The site on NADP-dependent malic enzyme considered here poses a mixed chemical problem. Aliphatic and aromatic side chains lie among charged groups and backbone amides, so a partner must cover greasy surface while compensating polar atoms for the water they lose. The partner is an 89-residue minibinder. All structures and binding effects described here come from computation rather than measurement.

Target sequence: MNDDLDSTTKQEALNYHSRGGKPGKISIMPTKPLSTQYDLSLAYSPGVAAPCLEIAKNPEVVYDYTAKSNCVAVISNGTAVLGLGNIGPLAAKPVMEGKAVLFKRFADIDAVDIEVGTENIEILSMQ

Starting binder: ELKLKDLTSVAQVTPPSKDDEEEKFLVIDRNGMPRFVTFEELPKEVRKYAEKRVKEGKRGRFAINIDGAETEEELEKAMKISDKYQDLL

Predicted starting complex, target first:
């Protein structure tokens, strides 16, 4: 059996993923000020009703008022992880976070990684 | 053009509603290297998916996560899984 990582590199990678007070590689960043009571009244109650009502009238404006316009999903069930095979959805999460940070770093796209459970063989049932 | 099995993922960079902008995508290859590509450079399966989204009136960006899939069955499954929750975001 071939090990792909030596023990020093393995330890450095583990430390990289756990250090700094926030495990993993992704955090959420608000895009608007939240420092005053007025800011909060716009961001949430009661000001948030305005864009909600506009979207209810015309759903297309969701792309003008929410993060939906810049979001994509990186979805995996962990069954075909490159170099690792079928390791399951939880074990795939560091790899999917890796893709998300590359999307942000190089294209400024906000990616949400979604790991889902193993599904039945749906390809056969769809024939 | 690229083949689906040579990539781990594809993300749409330009929104589908921008008529004056050349379409741009970010791919990540099997060595983990990101690269910008045009619509014409995409694998045919991704081009078909992007066209389907336009026909369906979808305005959101998408990503396709291929990961280590290699066989036709694995590639089809990866495309379906990637599509499943895309529009809920």
């Amino acid at each position: 059996m071939n090990d792909d990582l030596d023990s020093t590199t393995k330890q450095e990678a583990l430390n990289y993923h756990s250090r700094g007070g926030k495990p993993g590689k992704i955090s959420i960043m608000p895009t608007k000020p939240l420092s005053t009571q007025y800011d909060l009244s716009l961001a949430y109650s009661p000001g948030v009703a305005a864009p909600c009502l506009e979207i209810a009238k015309n759903p297309e404006v969701v792309y003008d008022y929410t993060a939906k316009s810049n979001c994509v999903a990186v979805i995996s069930n962990g069954t075909a992880v490159l170099g690792l095979g079928n390791i399951g959805p939880l074990a795939a999460k560091p790899v999917m976070e890796g893709k998300a940070v590359l999307f942000k770093r190089f294209a400024d796209i906000d990616a949400v990684d979604i790991e889902v459970g193993t599904e039945n063989i749906e390809i056969l049932s769809m024939q | 053009e690229l083949k689906l099995k040579d990539l781990t993922s594809v993300a749409q960079v330009t929104p589908p509603s921008k008529d004056d902008e050349e379409e741009k995508f970010l791919v990540i290859d099997r060595n983990g290297m990101p690269r910008f590509v045009t619509f014409e450079e995409l694998p045919k399966e991704v081009r078909k998916y992007a066209e389907k989204r336009v026909k369906e009136g979808k305005r959101g960006r998408f990503a396709i996560n291929i990961d280590g899939a290699e066989t036709e069955e694995e590639l089809e499954k990866a495309m379906k899984i990637s599509d499943k929750y895309q529009d809920l975001l």

Each mutant is built on the reference, the best design so far, and compared with it. Mutations carry forward only when their mutant becomes the reference.

## Mutant 1: F62I + E73D + E76Q

Binder Phe62, in strand 4, grazes target Val72, while Glu73 and Glu76 in the binder's helix 2 have no steady partner. As long as these mutations are included, the binder is predicted to underperform the reference. Ile62 still only grazes the valine and the other two remain free, so the contacts do not explain the decline.

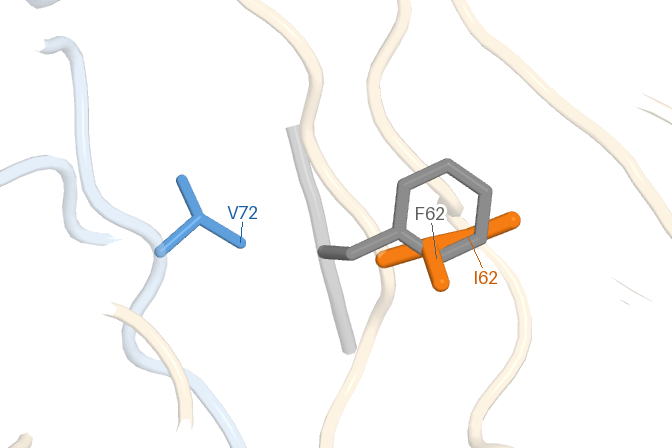
F62I beside target Val72, with the old side chain gray, the new one orange and the target blue. In every panel, a dashed line is a polar contact in that particular model; the text follows the consensus of the predictions, so the two can differ.

## Mutant 2: S9A + F36H + K77L

Binder Ser9, in strand 1, brushes target Lys99 and Phe103. Binder Phe36, in strand 3, rests on target Ala107, and the binder's helical Lys77 makes no lasting contact. Relative to the reference, this mutant is predicted to bind better, and it becomes the new reference.

Ala9 settles against both residues the serine brushed. His36 keeps the alanine contact and hydrogen-bonds to the backbone of target Phe106, while Leu77 reaches target Ile121. Added nonpolar burial and the new bond could each contribute.

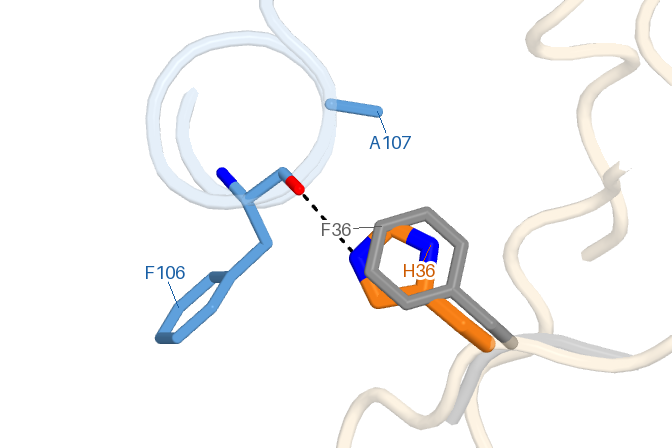
F36H with target Phe106 and Ala107.

## Mutant 3: P34V + K84R + Y85F

Binder Pro34, in strand 3, lies on target Phe106. In helix 2, Lys84 skims target Ile123 and Leu124, and binder Tyr85 covers target Ile75 and Val116. Against the target, the modelled variant performs worse than the reference.

Val34 adds target Leu102, Arg84 bonds to the backbone of target Leu124, and Phe85 meets target Ile75, Ile114 and Leu124. Contacts lost at binder Asn65, Asp67 and Gly68 may outweigh these gains.

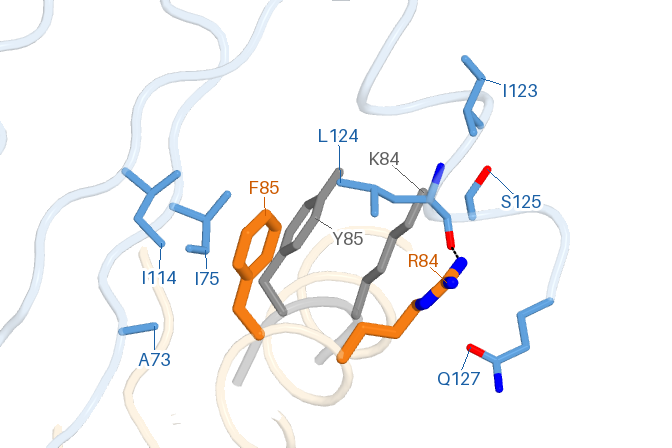
Y85F + K84R with target Ile75, Ile114, Leu124 and Gln127.

## Mutant 4: E73W + S82H + Q86N

Along the binder's helix 2, Glu73 is free, Ser82 grazes target Ile75, and Gln86 lies against target Ala73 and bonds to its backbone. The mutations leave the predicted hold looser than the reference's.

Trp73 finds no partner, and His82 gains packing and a backbone bond at target Ile75. The shorter Asn86 keeps its bond but loses its packing, which may matter alongside losses at binder Asn65 and Asp67.

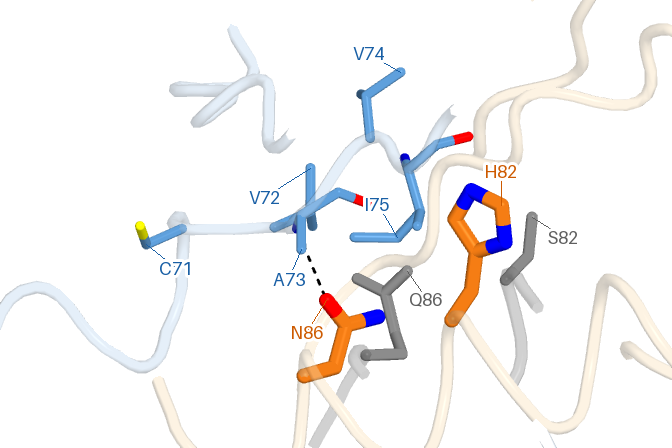
Q86N + S82H with target Ala73 and Ile75.

## Mutant 5: R30M + D87R

The binder's loop residue Arg30 leans on target Leu82, and its helical Asp87 lightly touches target Lys68. With this pair included, the binder is expected to fall far short of the reference.

Met30 retains the leucine contact, and Arg87 bonds to the lysine through backbone. Reversing a charge beside that lysine may bring repulsion, though binder Asn65 and Asp67 also lose contacts.

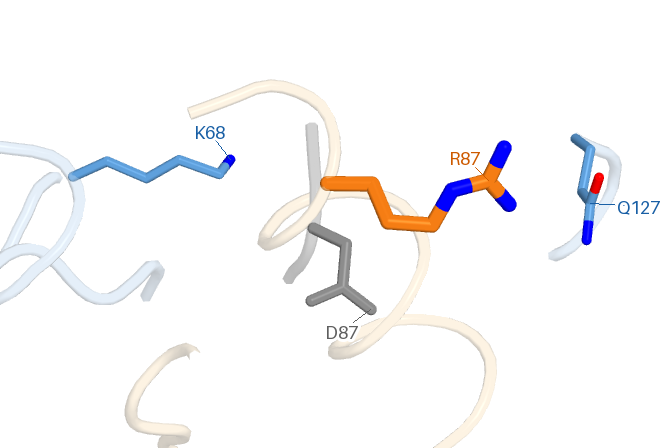
D87R with target Lys68 and Gln127.

## Mutant 6: R61V + D67F + I81F

Binder Arg61, in a loop, hydrogen-bonds to target Ser69 and Asn70. Another binder loop residue, Asp67, contacts target Ala80, Val81 and the Leu82 backbone, and forms a salt bridge with target Lys99. Binder Ile81, in helix 2, meets target Ile75 and Leu124. Relative to the reference, predicted binding is far worse.

Val61 keeps both neighbors, Phe81 shifts toward target Ile121, and Phe67 moves to target Ile75 and Ser76. Losing the aspartate's polar links is a plausible cause.

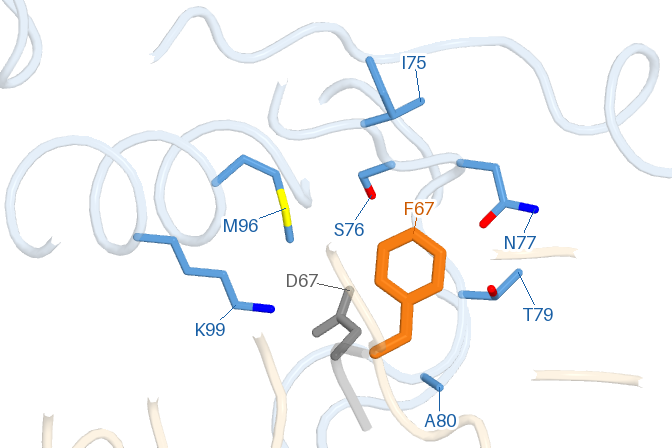
D67F with target Ile75, Ser76, Ala80 and Lys99.

## Mutant 7: R30Y + F62Y + D87N

Binder Arg30 rests on target Leu82, while binder Phe62 and Asp87 skim target Val72 and Lys68, respectively. Against the target, this variant is computed to perform worse than the reference.

Both tyrosines reproduce the old contacts, and Asn87 gains a backbone bond to the lysine. The cost may be indirect, since binder Asp67 and Gly68 lose contacts with target Val81 and Ala80.

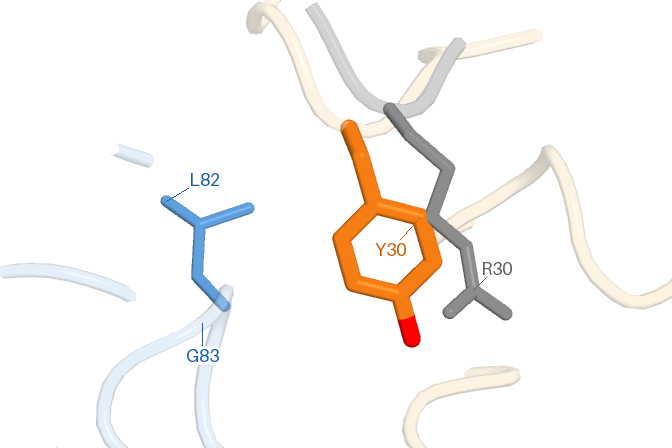
R30Y with target Leu82 and Gly83.

## Mutant 8: I28F + A63V + Y85I

Binder Ile28, in strand 2, nestles among target Lys99, Leu102 and Phe103. Binder Ala63, in strand 4, meets target Val72, and binder Tyr85 covers target Ile75 and Val116. These mutations leave the modelled hold much looser than the reference's.

Phe28 keeps the same partners, Val63 adds target Phe103, and Ile85 trades target Val116 for Leu124. Extra bulk near target Phe103 may displace strand 1, where binder Thr8 and Ala9 lose packing.

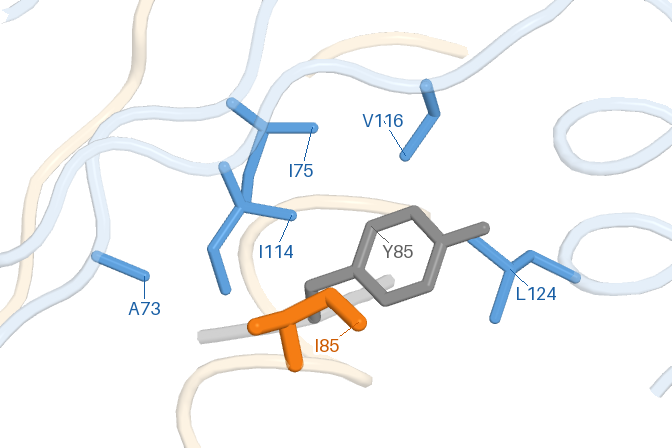
Y85I with target Ile75, Val116 and Leu124.

## Mutant 9: R59L + N65I

The binder's loop residue Arg59 forms a salt bridge with target Glu60 and lies on target Tyr63. Binder Asn65, in strand 4, touches target Val74 and hydrogen-bonds to target Lys99 and the Ile75 backbone. As long as both mutations are present, the binder is predicted to trail the reference badly.

Leu59 and Ile65 still pack against the target, but their side chains cannot hydrogen-bond. Binder Thr8 also loses its bonds to target Lys99, probably leaving that charge poorly compensated.

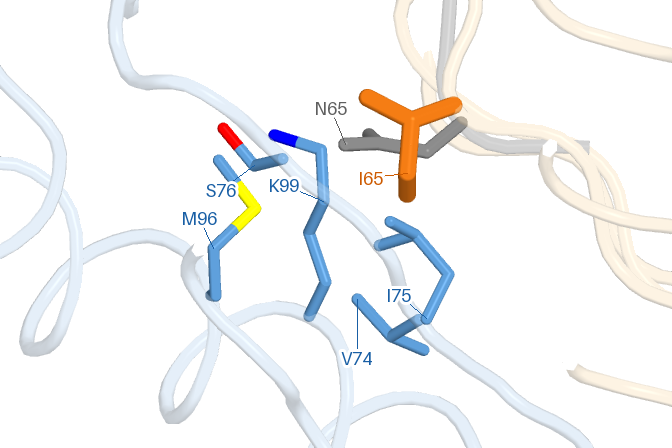
N65I with target Val74, Ile75 and Lys99.

## Mutant 10: D67A + K84R + D87N

Binder Asp67 links target Lys99 to the target loop around Val81, while binder Lys84 and Asp87 make only glancing contacts. Relative to the reference, this mutant is expected to bind far worse.

Arg84 engages target Leu124 and Asn87 stays marginal, but Ala67 scarcely reaches the aspartate's partners. With little else lost, the missing salt bridge and backbone bond are the likeliest explanation.

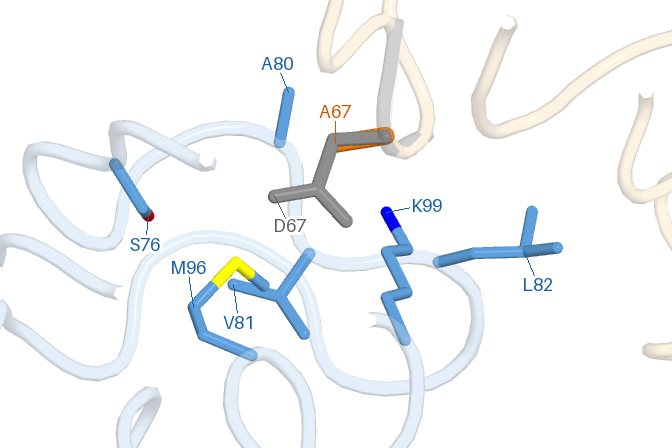
D67A with target Ala80, Val81, Leu82 and Lys99.

## Mutant 11: I28N + Y85F

Binder Ile28 sits against target Lys99, Leu102 and Phe103, and binder Tyr85 against target Ile75 and Val116. The variant's predicted performance is far below the reference's.

Phe85 finds target Ile75, Ile114 and Leu124, whereas Asn28 has no stable contact. A small polar amide probably suits the nonpolar patch poorly, and binder Thr8 loses contacts too.

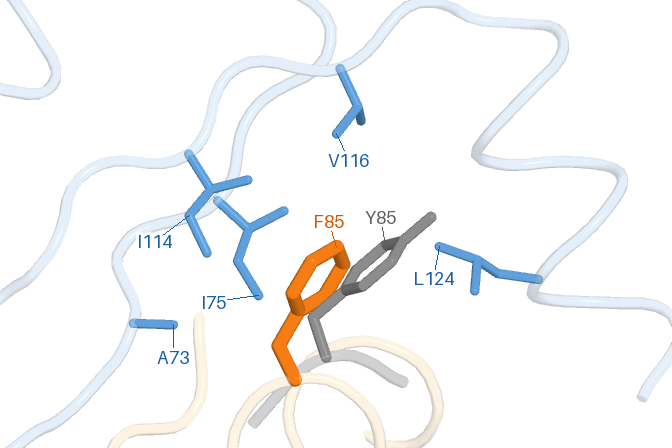
Y85F with target Ile75, Ile114, Val116 and Leu124.

## Mutant 12: F62M + D67W + Q86W

In the binder, Phe62 grazes target Val72, Asp67 pairs with target Lys99, and Gln86 bonds to the backbone of target Ala73. The mutations leave the computed grip far looser than the reference's.

Met62 disengages, Trp86 spreads over target Lys68 and Cys71 through Ala73, and Trp67 turns to target Ile75, Ser76 and Ile121. Broad aromatic contact apparently fails to make up for the lost charge pair.

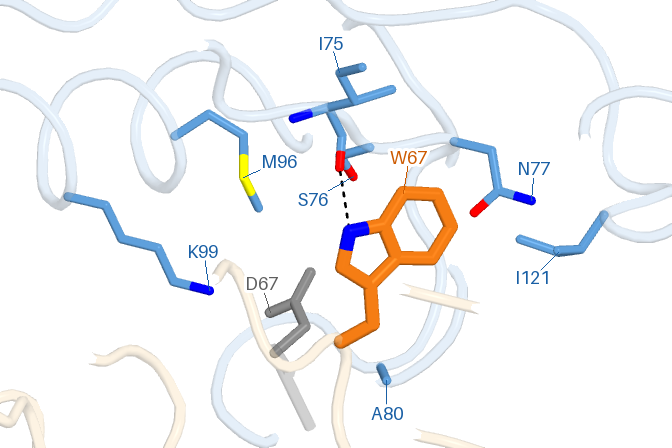
D67W with target Ile75, Ser76, Lys99 and Ile121.

## Mutant 13: L26Y + H36W

Binder Leu26, in strand 2, spans target Phe103, Phe106 and Ala107, and binder His36 bonds to that Phe106 backbone. With these mutations included, the binder is expected to underperform the reference.

Tyr26 loses target Phe103, and Trp36 gives up the hydrogen bond for a faint touch. The larger rings may fit this helical surface less closely.

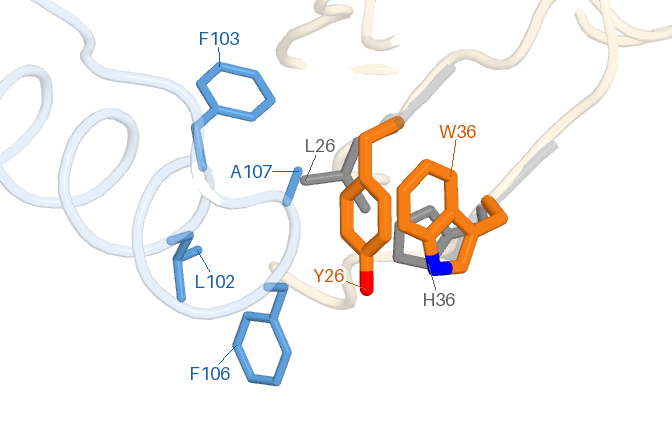
L26Y + H36W with target Phe103, Phe106 and Ala107.

## Mutant 14: N65V + K84W

Binder Asn65 bonds to target Ile75 and Lys99, while binder Lys84 skims target Ile123 and Leu124. Relative to the reference, modelled binding is much worse.

Val65 lies against target Val74, Met96 and Lys99, and Trp84 against target Leu124. As with isoleucine at position 65, the hydrogen bonds from there and from binder Thr8 disappear, suggesting that packing is a poor substitute.

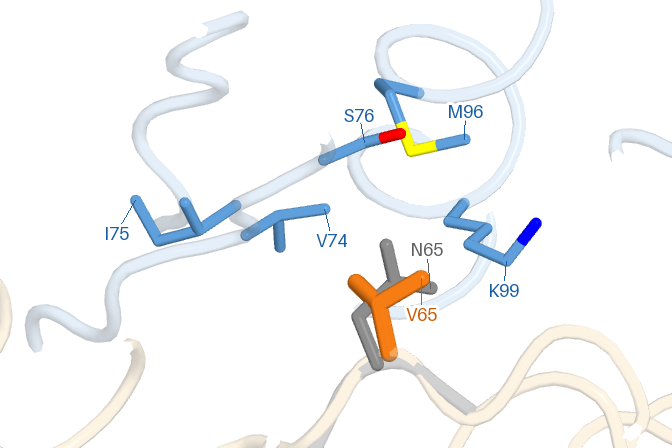
N65V with target Val74, Ile75, Met96 and Lys99.

## Mutant 15: T8S + R30Q + E73D

Binder Thr8 packs against target Leu82 and Lys99 and hydrogen-bonds to the latter. Binder Arg30 shares the leucine, and binder Glu73 is free. Against the target, this variant is predicted to perform worse than the reference.

Ser8 preserves the bonds but loses the packing, Gln30 hardly reaches the leucine, and Asp73 stays free. Uncovering target Leu82, which also loses its bond to binder Asp67, may be responsible.

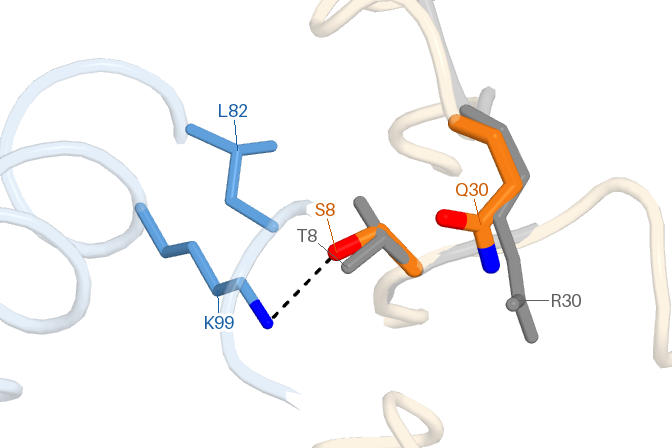
T8S + R30Q with target Leu82 and Lys99.

## Mutant 16: T8L + N65G + G68A

Binder Thr8 and Asn65 both bond to target Lys99, and the binder's loop residue Gly68 pairs backbone to backbone with target Ala80. These mutations leave the predicted hold far weaker than the reference's.

Leu8 keeps target Leu82 but only its backbone bond to the lysine, while Gly65 and Ala68 are almost out of contact. The thinned polar network probably accounts for much of the loss.

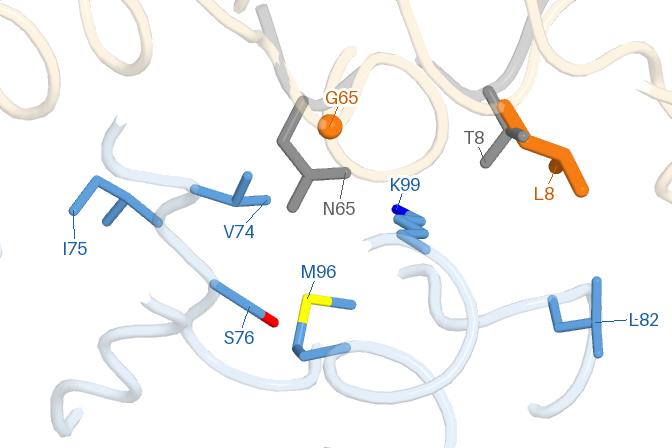
N65G + T8L with target Val74, Leu82 and Lys99.

## Mutant 17: L26G + P34S + G60N

Binder Leu26 covers target Phe103, Phe106 and Ala107, binder Pro34 shares that Phe106, and the binder's loop residue Gly60 brushes target Tyr63. As long as it carries these mutations, the binder is expected to lag far behind the reference.

Ser34 and Asn60 keep similar contacts, but Gly26 only skims the target. Removing the leucine side chain likely leaves a gap over the aromatic patch.

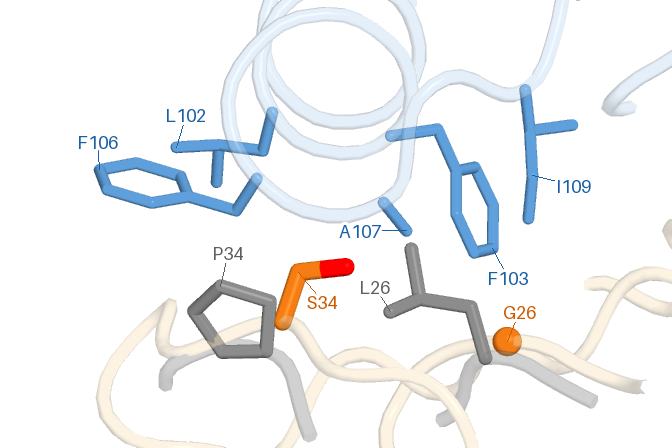
L26G + P34S with target Phe103, Phe106 and Ala107.

## Mutant 18: N65Y + E73Q

Binder Asn65 bridges target Ile75 and Lys99, whereas binder Glu73 has no steady partner. Relative to the reference, the pair is predicted to bind far worse.

Gln73 remains free. Tyr65 lies on target Met96 and Lys99 and bonds to the backbone of target Ala80. Its hydroxyl presumably reaches too far to replace the amide's bonds.

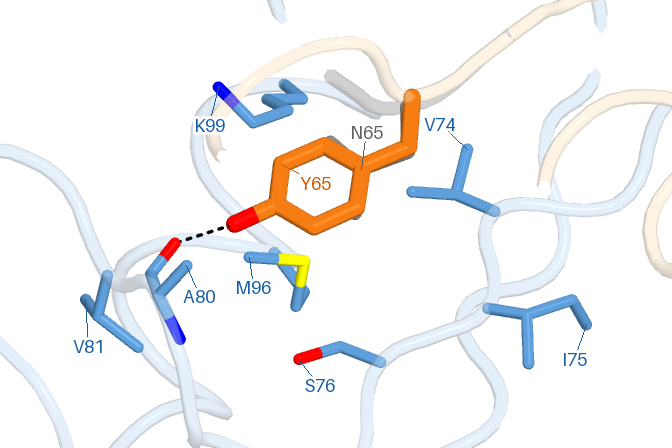
N65Y with target Ile75, Ala80, Met96 and Lys99.

## Mutant 19: I81L + Y85F

On the binder's helix 2, Ile81 touches target Ile75 and Leu124, and binder Tyr85 touches target Ile75 and Val116. Against the target, the modelled variant performs better than the reference and replaces it.

Leu81 moves to target Asn77 and Ile121. Phe85 keeps the tyrosine's partners and adds target Ile121, which binder Leu77 releases. Y85F also appears in two weaker mutants, so the gain may reflect joint repacking, and neither mutation can be credited alone.

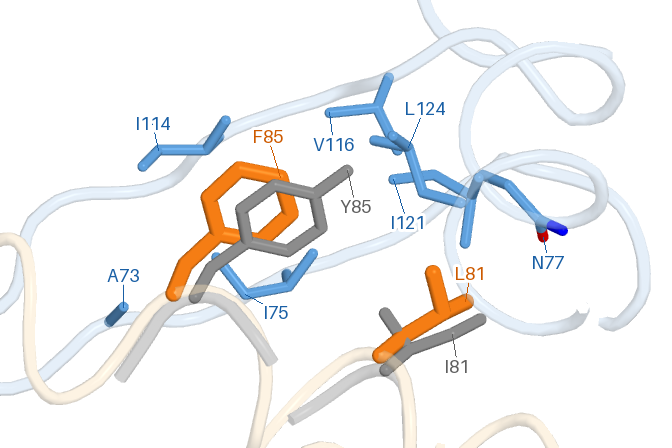
I81L + Y85F with target Ile75, Asn77, Val116 and Ile121.

## What the site asks of a binder

The best design overall carries S9A + F36H + K77L + I81L + Y85F. It is predicted to bind better than the start, with a confidently modelled interface.

Final binder: ELKLKDLTAVAQVTPPSKDDEEEKFLVIDRNGMPRHVTFEELPKEVRKYAEKRVKEGKRGRFAINIDGAETEEELELAMKLSDKFQDLL

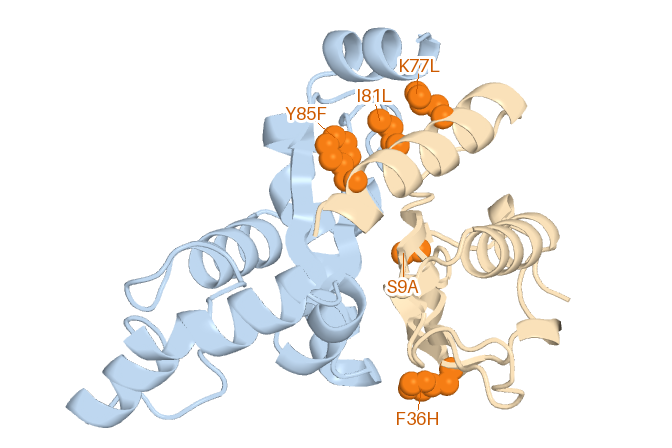
The final complex, with the target pale blue, the binder pale orange and side chains that differ from the start as orange spheres.

The predictions favor compact polar partners around target Lys99: threonine at binder position 8, asparagine at 65 and aspartate at 67. Every mutant that replaces either of the last two fares far worse, although each carries other mutations too.

Over target Phe103 and Phe106, they favor modest nonpolar side chains (binder Ala9, Leu26, Ile28 and Pro34), with binder His36 bonding to the target backbone. On helix 2, they favor Leu81 with Phe85 against the target's aliphatic surface, and Gln86 for a backbone bond. Binder Arg30, Arg59 and Arg61 stay in the best design, though their separate worth is untested.

The same predictions argue against hydrophobic replacements in the lysine's polar network, against enlarging or stripping the aliphatic side chains at binder positions 26 and 28, and, more tentatively, against a positive charge beside target Lys68.